Interviewer: What is the target, and where does the binder sit?

Designer: It is a DUF1826 domain-containing protein from Brevundimonas sp. A 75-residue minibinder pairs with one of its strands and lays a helix against a neighboring target helix. The structures, and every effect on binding, are computational judgments from a model of the interface, not measurements.

Interviewer: The target sequence is: MLLAIAPTTPSSLVVSGDAPSVVAELARDEVAAVVWTRPNPCVDEGYPAYAEPMRDEWRGLPSWLEADLELLSGLVRIATGVVEVRVRLETAIERTCPRFHQDAVRLRLLTTYRGPGVEWTCASGQGPIGQAGTGAVVLMKGRDWPTRARPLLHRSPKASRARPRWVLALDPVTPVRPAQS

The starting binder is: SVEIFPRKPSDSDSSSSDEGNELIVRFPEGEEGDNDAAVLAYKQFLRLQGLEVPKSLTDDELLALARKFIDSVFN

The predicted pose of the binder on its target:
Amino acid sequence: MLLAIAPTTPSSLVVSGDAPSVVAELARDEVAAVVWTRPNPCVDEGYPAYAEPMRDEWRGLPSWLEADLELLSGLVRIATGVVEVRVRLETAIERTCPRFHQDAVRLRLLTTYRGPGVEWTCASGQGPIGQAGTGAVVLMKGRDWPTRARPLLHRSPKASRARPRWVLALDPVTPVRPAQS
Amino acid sequence: SVEIFPRKPSDSDSSSSDEGNELIVRFPEGEEGDNDAAVLAYKQFLRLQGLEVPKSLTDDELLALARKFIDSVFN
Repeated sequence: MLLAIAPTTPSSLVVSGDAPSVVAELARDEVAAVVWTRPNPCVDEGYPAYAEPMRDEWRGLPSWLEADLELLSGLVRIATGVVEVRVRLETAIERTCPRFHQDAVRLRLLTTYRGPGVEWTCASGQGPIGQAGTGAVVLMKGRDWPTRARPLLHRSPKASRARPRWVLALDPVTPVRPAQS
Repeated sequence: SVEIFPRKPSDSDSSSSDEGNELIVRFPEGEEGDNDAAVLAYKQFLRLQGLEVPKSLTDDELLALARKFIDSVFN
């Protein structure tokens, strides 16, 4: 089949779907990222999205956020097999990561509860910029992905005090690696 | 079952670039954790179809459906 010849080099294919099963596409070497298009699960208008859990005063999360963390961490586990997922919830009032880049992780899951989603482009940095909708879930292979994919570059979109972003990032927790020379 | 808890910051009290706002989600090791993740994904798939898990299902029946759902996706 002639179509099977095209991906002889790492590719930047982004596969979108409307169900969490799109995560399975990460098993394909040519897929750099998947996008699950979903309704934004955030129901809080006034939840202190700008407030962070106190390190020594953990008070739990709203039910919708707790459920979403469990679901999305489950997708990361399905994709990577890890038992722990590191979660960061950030509020951004300015563009925090303006350069297109790829992170030194196995996989990064991003979703944005308020404001615009992550932007991406192909590895060459040339070409159209894709962008996730608010609430959409993006799982991007990082530099440490086992098959050495040449994945997407991504960056944060514009944010401002008038239009802040509330962003969730999930990374698999990997064992400490020995030092490399 | 799945646990969510804050990540303890580094004990370095002066120069830590710690992640004081990080949480950890931990799954049971092995098959139990795989089952938990599968059930969560399957429930979300049903919600997207406008469905709920029937209340008459036992936990074992739900798990069987969730595993079948995952297997159909990955195989």

Each step changes the template, the best design so far. How does V25R+F45M fare?

Designer: Binder V25, in the pairing strand, rests on target S73 and makes a backbone hydrogen bond with target V85. F45, in the binder's first helix, only grazes target A19. Predicted affinity falls sharply. The model finds no reliable placement for the binder. Arginine may be too long and charged for this spot, though methionine could share the blame.

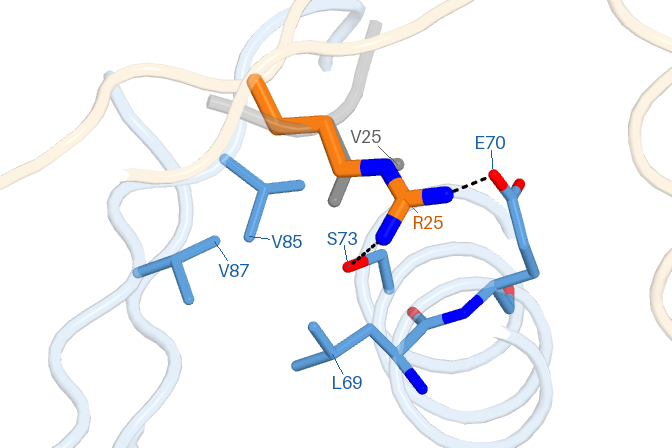
V25R near target S73 and V85, with the old side chain gray, the new one orange and target residues blue. Each close-up shows one of several predicted models, with close polar atoms joined by dashes; the text goes by what most predictions agree on, which may be fewer bonds.

Interviewer: What about A41I?

Designer: Binder A41, in the first helix, just reaches target P20, L71, L75 and I78. The change comes out ahead in the prediction and enters the template. Isoleucine packs against target L75 and I78, probably covering more of that nonpolar patch.

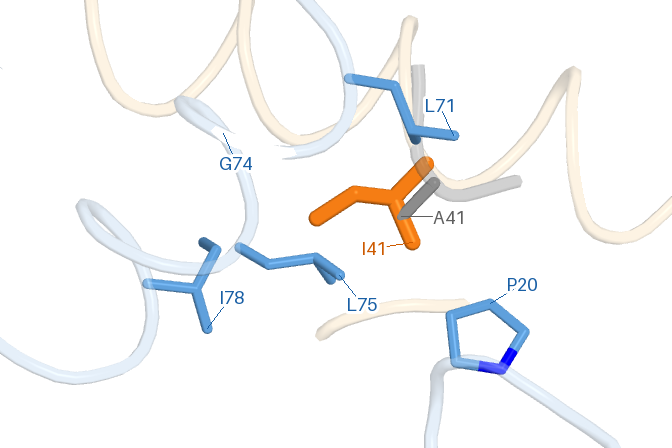
A41I beside target L71, L75 and I78.

Interviewer: And L40M, next door?

Designer: Binder L40 lies against target E70. Predicted affinity rises, so M40 is carried forward. It still touches E70, while the backbone of binder P28 gains a hydrogen bond to target R77 and binder I41 loses target I78. A flexible, unbranched side chain may let the helix settle better.

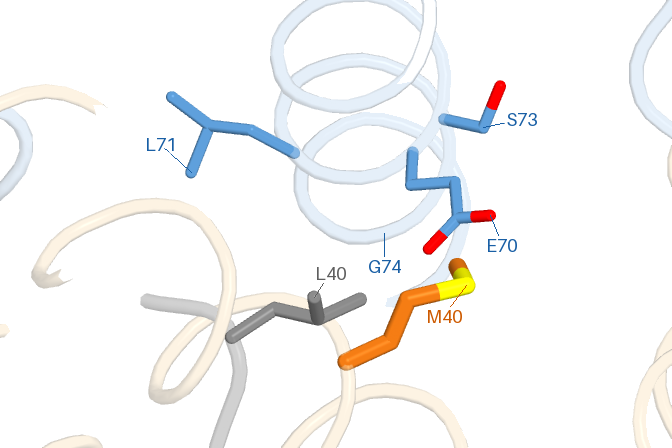
L40M near target E70 and S73.

Interviewer: What does F5V+F27Q do?

Designer: F5, in the binder's first strand, has no lasting target contact. Its loop residue F27 covers target S73, G74 and R77 and pairs with the backbone of V83. This step comes out far behind in the prediction. Glutamine keeps the pairing and hydrogen bonds to the target backbone at S73 and V83, but loses G74. Those bonds may not replace an aromatic face, or V5, still away from the target, may support the fold less well.

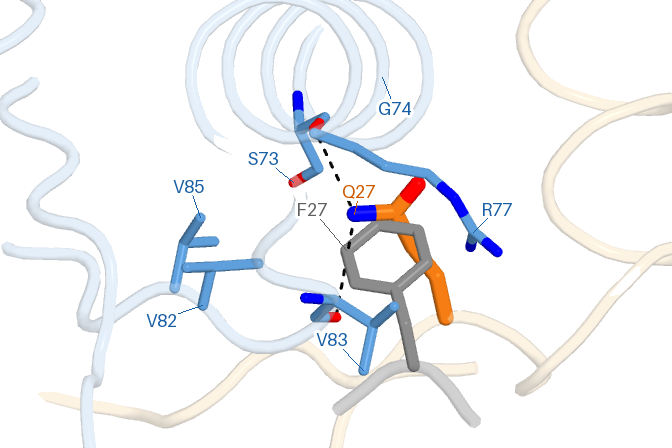
F27Q among target S73, G74, R77 and V83.

Interviewer: How about N21Q+G33E?

Designer: Binder N21, in a loop, leans on target R55, and G33, in the first helix, brushes target R77. Predicted affinity falls a long way. Neither new side chain makes firm contact, and binder P28 and G30 lose their backbone bonds to R77. That loss may matter, but neither change can be singled out.

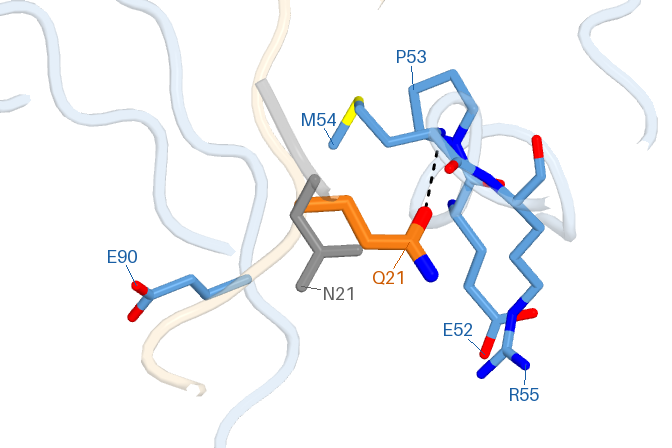
N21Q near target P53, M54 and R55.

Interviewer: And F27M+D34N?

Designer: Binder F27 lies across target S73, G74 and R77, while D34, in the binder's first helix, forms a salt bridge with R77. The prediction puts the pair far behind. Methionine touches target S73, R77 and V83 but not G74, and asparagine offers R77 only a neutral hydrogen bond. Losing the ring, the charge or both could be responsible.

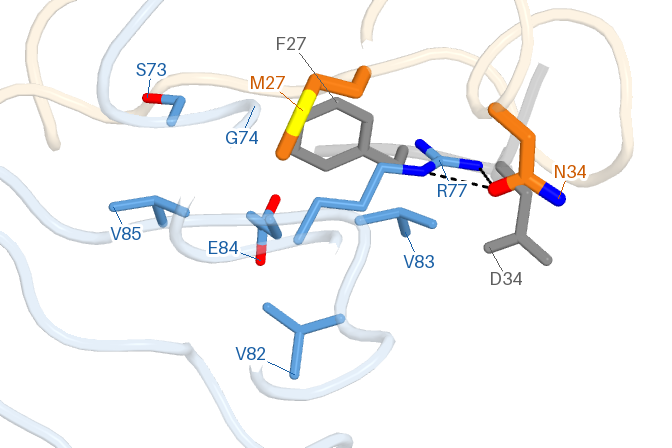
F27M+D34N around target S73, G74, R77 and V83.

Interviewer: What happens with R47K?

Designer: Binder R47, further along the first helix, hydrogen bonds to target S63 and packs against S63 and A67. Predicted affinity falls. Lysine keeps the charge and the hydrogen bond but loses the packing, suggesting that arginine's reach and broad tip are useful.

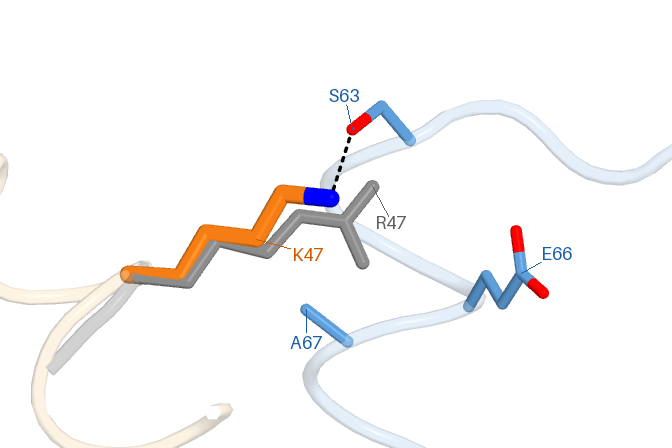
R47K beside target S63, E66 and A67.

Interviewer: And D34L?

Designer: This replaces the binder's salt bridge partner for target R77, and it comes out far behind in the prediction. Leucine only skims target R77 and I78, and binder P28 loses its bond to R77. As a lone change, it points more directly to a need for negative charge here.

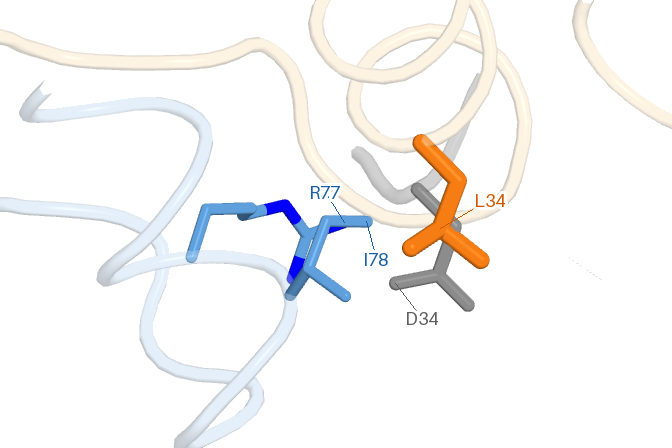
D34L next to target R77 and I78.

Interviewer: What about R47I?

Designer: The template's arginine contacts target S63 and A67. With isoleucine, predicted affinity falls. The short, branched side chain holds no stable target contact, which, like the lysine result, suggests that reach matters.

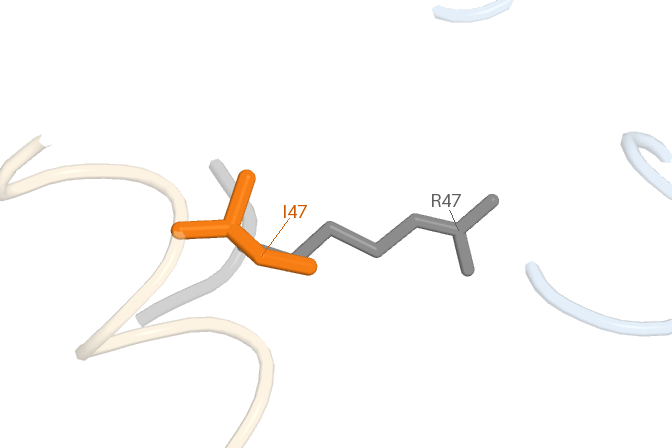
R47I, with the old binder laid onto the new pose and no target residue close enough to draw.

Interviewer: How does A37K do?

Designer: Binder A37, in the first helix, sits against target R77 and I78. There is a large fall in predicted affinity. The model cannot place this binder with confidence. Lysine plausibly crowds the site while bringing a positive charge up to R77.

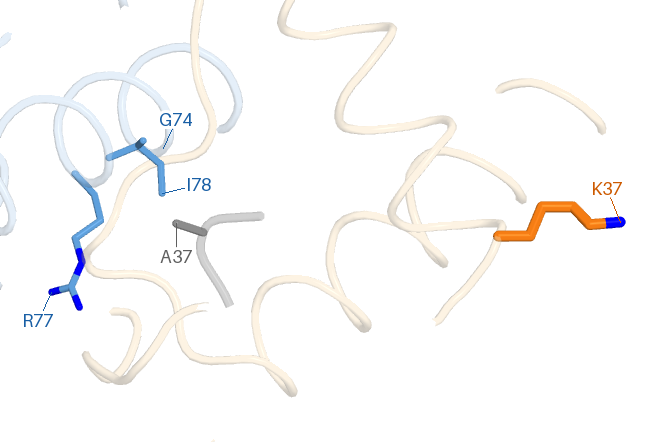
A37K laid onto the earlier design's pose, near target G74, R77 and I78.

Interviewer: And I4M+A37Q?

Designer: Binder I4, in the first strand, touches target E70, and A37 touches target R77 and I78. The variant comes out far behind in the prediction. Methionine adds target E66 and L69, and glutamine hydrogen bonds to target R77 and the G74 backbone. Yet binder P28 and G30 lose their bonds to R77, so glutamine may be displacing better interactions, though its effect is not isolated.

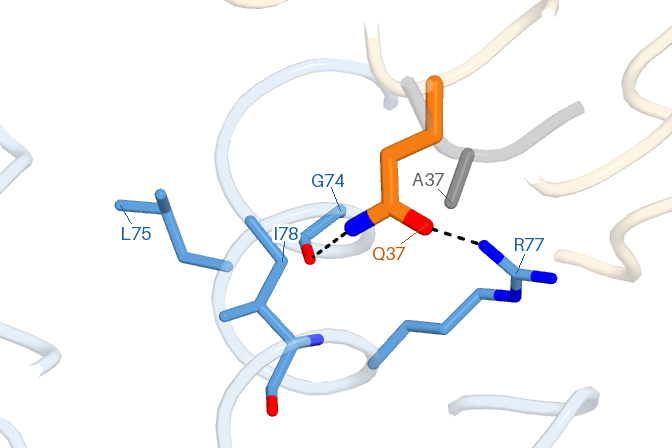
A37Q among target G74, R77 and I78.

Interviewer: What does G20W+A37W give?

Designer: Binder G20, in a loop, has only a glancing contact with target R55, while A37 nestles against target R77 and I78. Predicted affinity falls steeply. W20 reaches target E52, M54 and R55, and W37 reaches target G74, L75 and I78, but the binder shifts. Bulk at 37 is a likely problem, as all three larger replacements appear in poorer designs, although only lysine is tested alone.

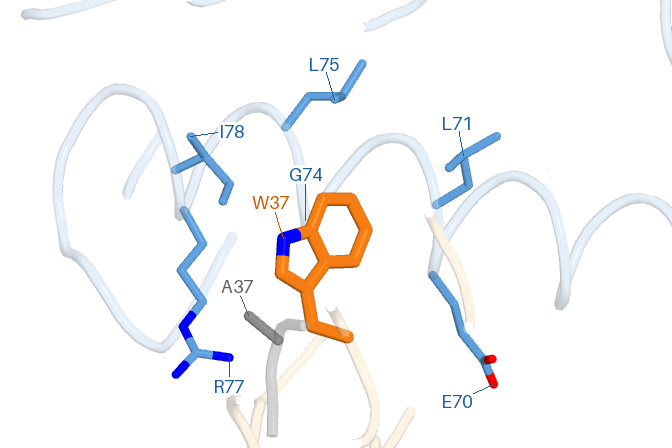
A37W near target G74, L75, R77 and I78.

Interviewer: And M40F?

Designer: Binder M40 rests on target E70. Phenylalanine comes out far behind in the prediction. It also touches E70, but the binder moves and its Q44 loses hold of target A67 and E70. A rigid ring probably fits less easily than methionine, as branched leucine may too.

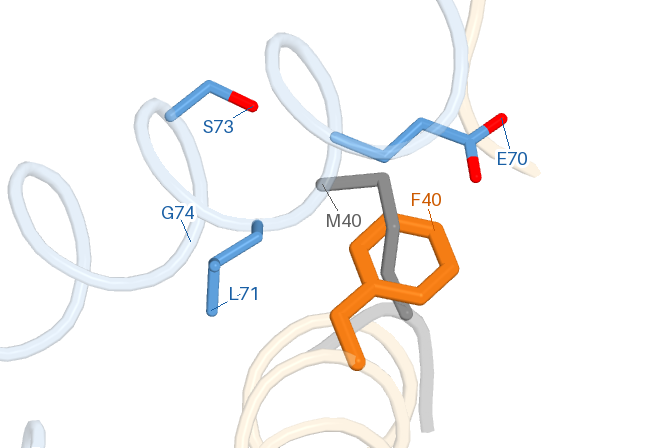
M40F beside target E70, L71 and S73.

Interviewer: What about I41A+Q44G?

Designer: In the binder's first helix, I41 contacts target L71, G74 and L75. Q44 packs against target A67, E70 and L71 and hydrogen bonds to E70. Predicted affinity rises, and both changes enter the template. Alanine keeps target L71 and G74, glycine makes little contact, and binder R47 gains a salt bridge with target E70. Smaller side chains may let the helix seat differently. Since isoleucine beats alanine in the earlier step, with L40 and Q44 present, the preference at 41 may depend on its neighbors, or glycine may outweigh a cost there.

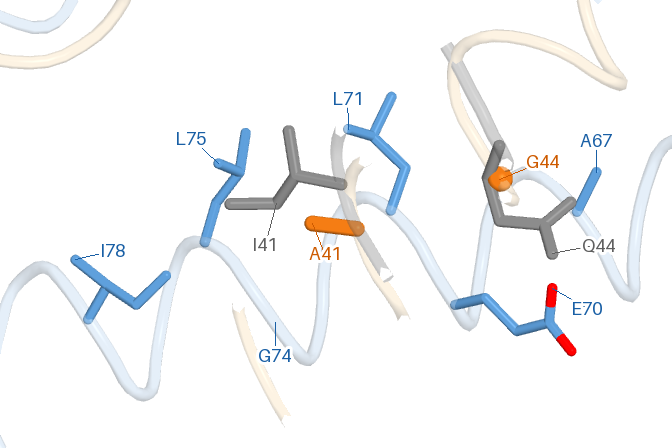
I41A+Q44G facing target A67, E70, L71, G74 and L75.

Interviewer: And P28E?

Designer: Binder P28, in a loop, hydrogen bonds to target R77 through its backbone. The change comes out about level in the prediction, so the template keeps proline. Glutamate makes the same backbone bond, which may be why the side chain matters little.

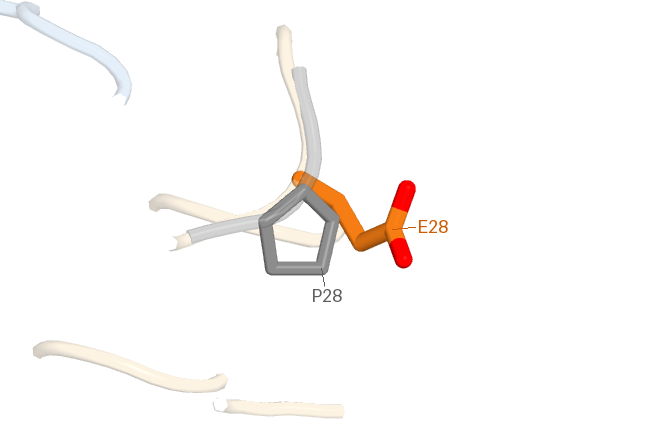
P28E, with no target residue close enough to draw.

Interviewer: Which design is best overall?

Designer: The one carrying L40M+Q44G, with position 41 back at alanine. It comes out far ahead of the start in the prediction, with a confidently modelled interface.

Its sequence is: SVEIFPRKPSDSDSSSSDEGNELIVRFPEGEEGDNDAAVMAYKGFLRLQGLEVPKSLTDDELLALARKFIDSVFN

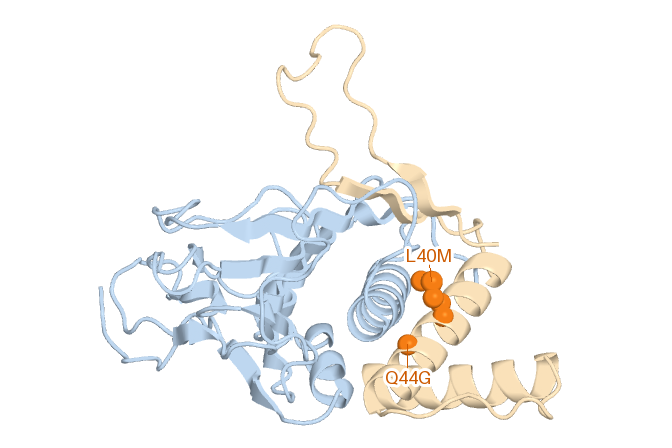
The whole final complex, target pale blue and binder pale orange, with L40M and Q44G marked by orange spheres.

Interviewer: What does this target want from a binder?

Designer: The predictions favor backbone pairing of binder L23, V25 and F27 with target V87, V85 and V83. Around target R77, they favor an acidic D34, a small A37 and backbone bonds from binder positions 28 and 30. A compact residue at 25 and an aromatic one at 27 also look preferable, though that evidence comes from paired changes.

Along the binder helix, they favor flexible M40, small residues at 41 and 44 together, and arginine at 47, which ends up bridging to target E66 and E70. Nonpolar binder residues F45, F69, I70 and F74 cover the patch around target L71, L75 and I78.

They disfavor bulk or positive charge at 37, a ring at 40, removing the charge at 34 and shortening 47. Added contacts do not raise predicted affinity in these steps when the bonds around target R77 are lost along the way.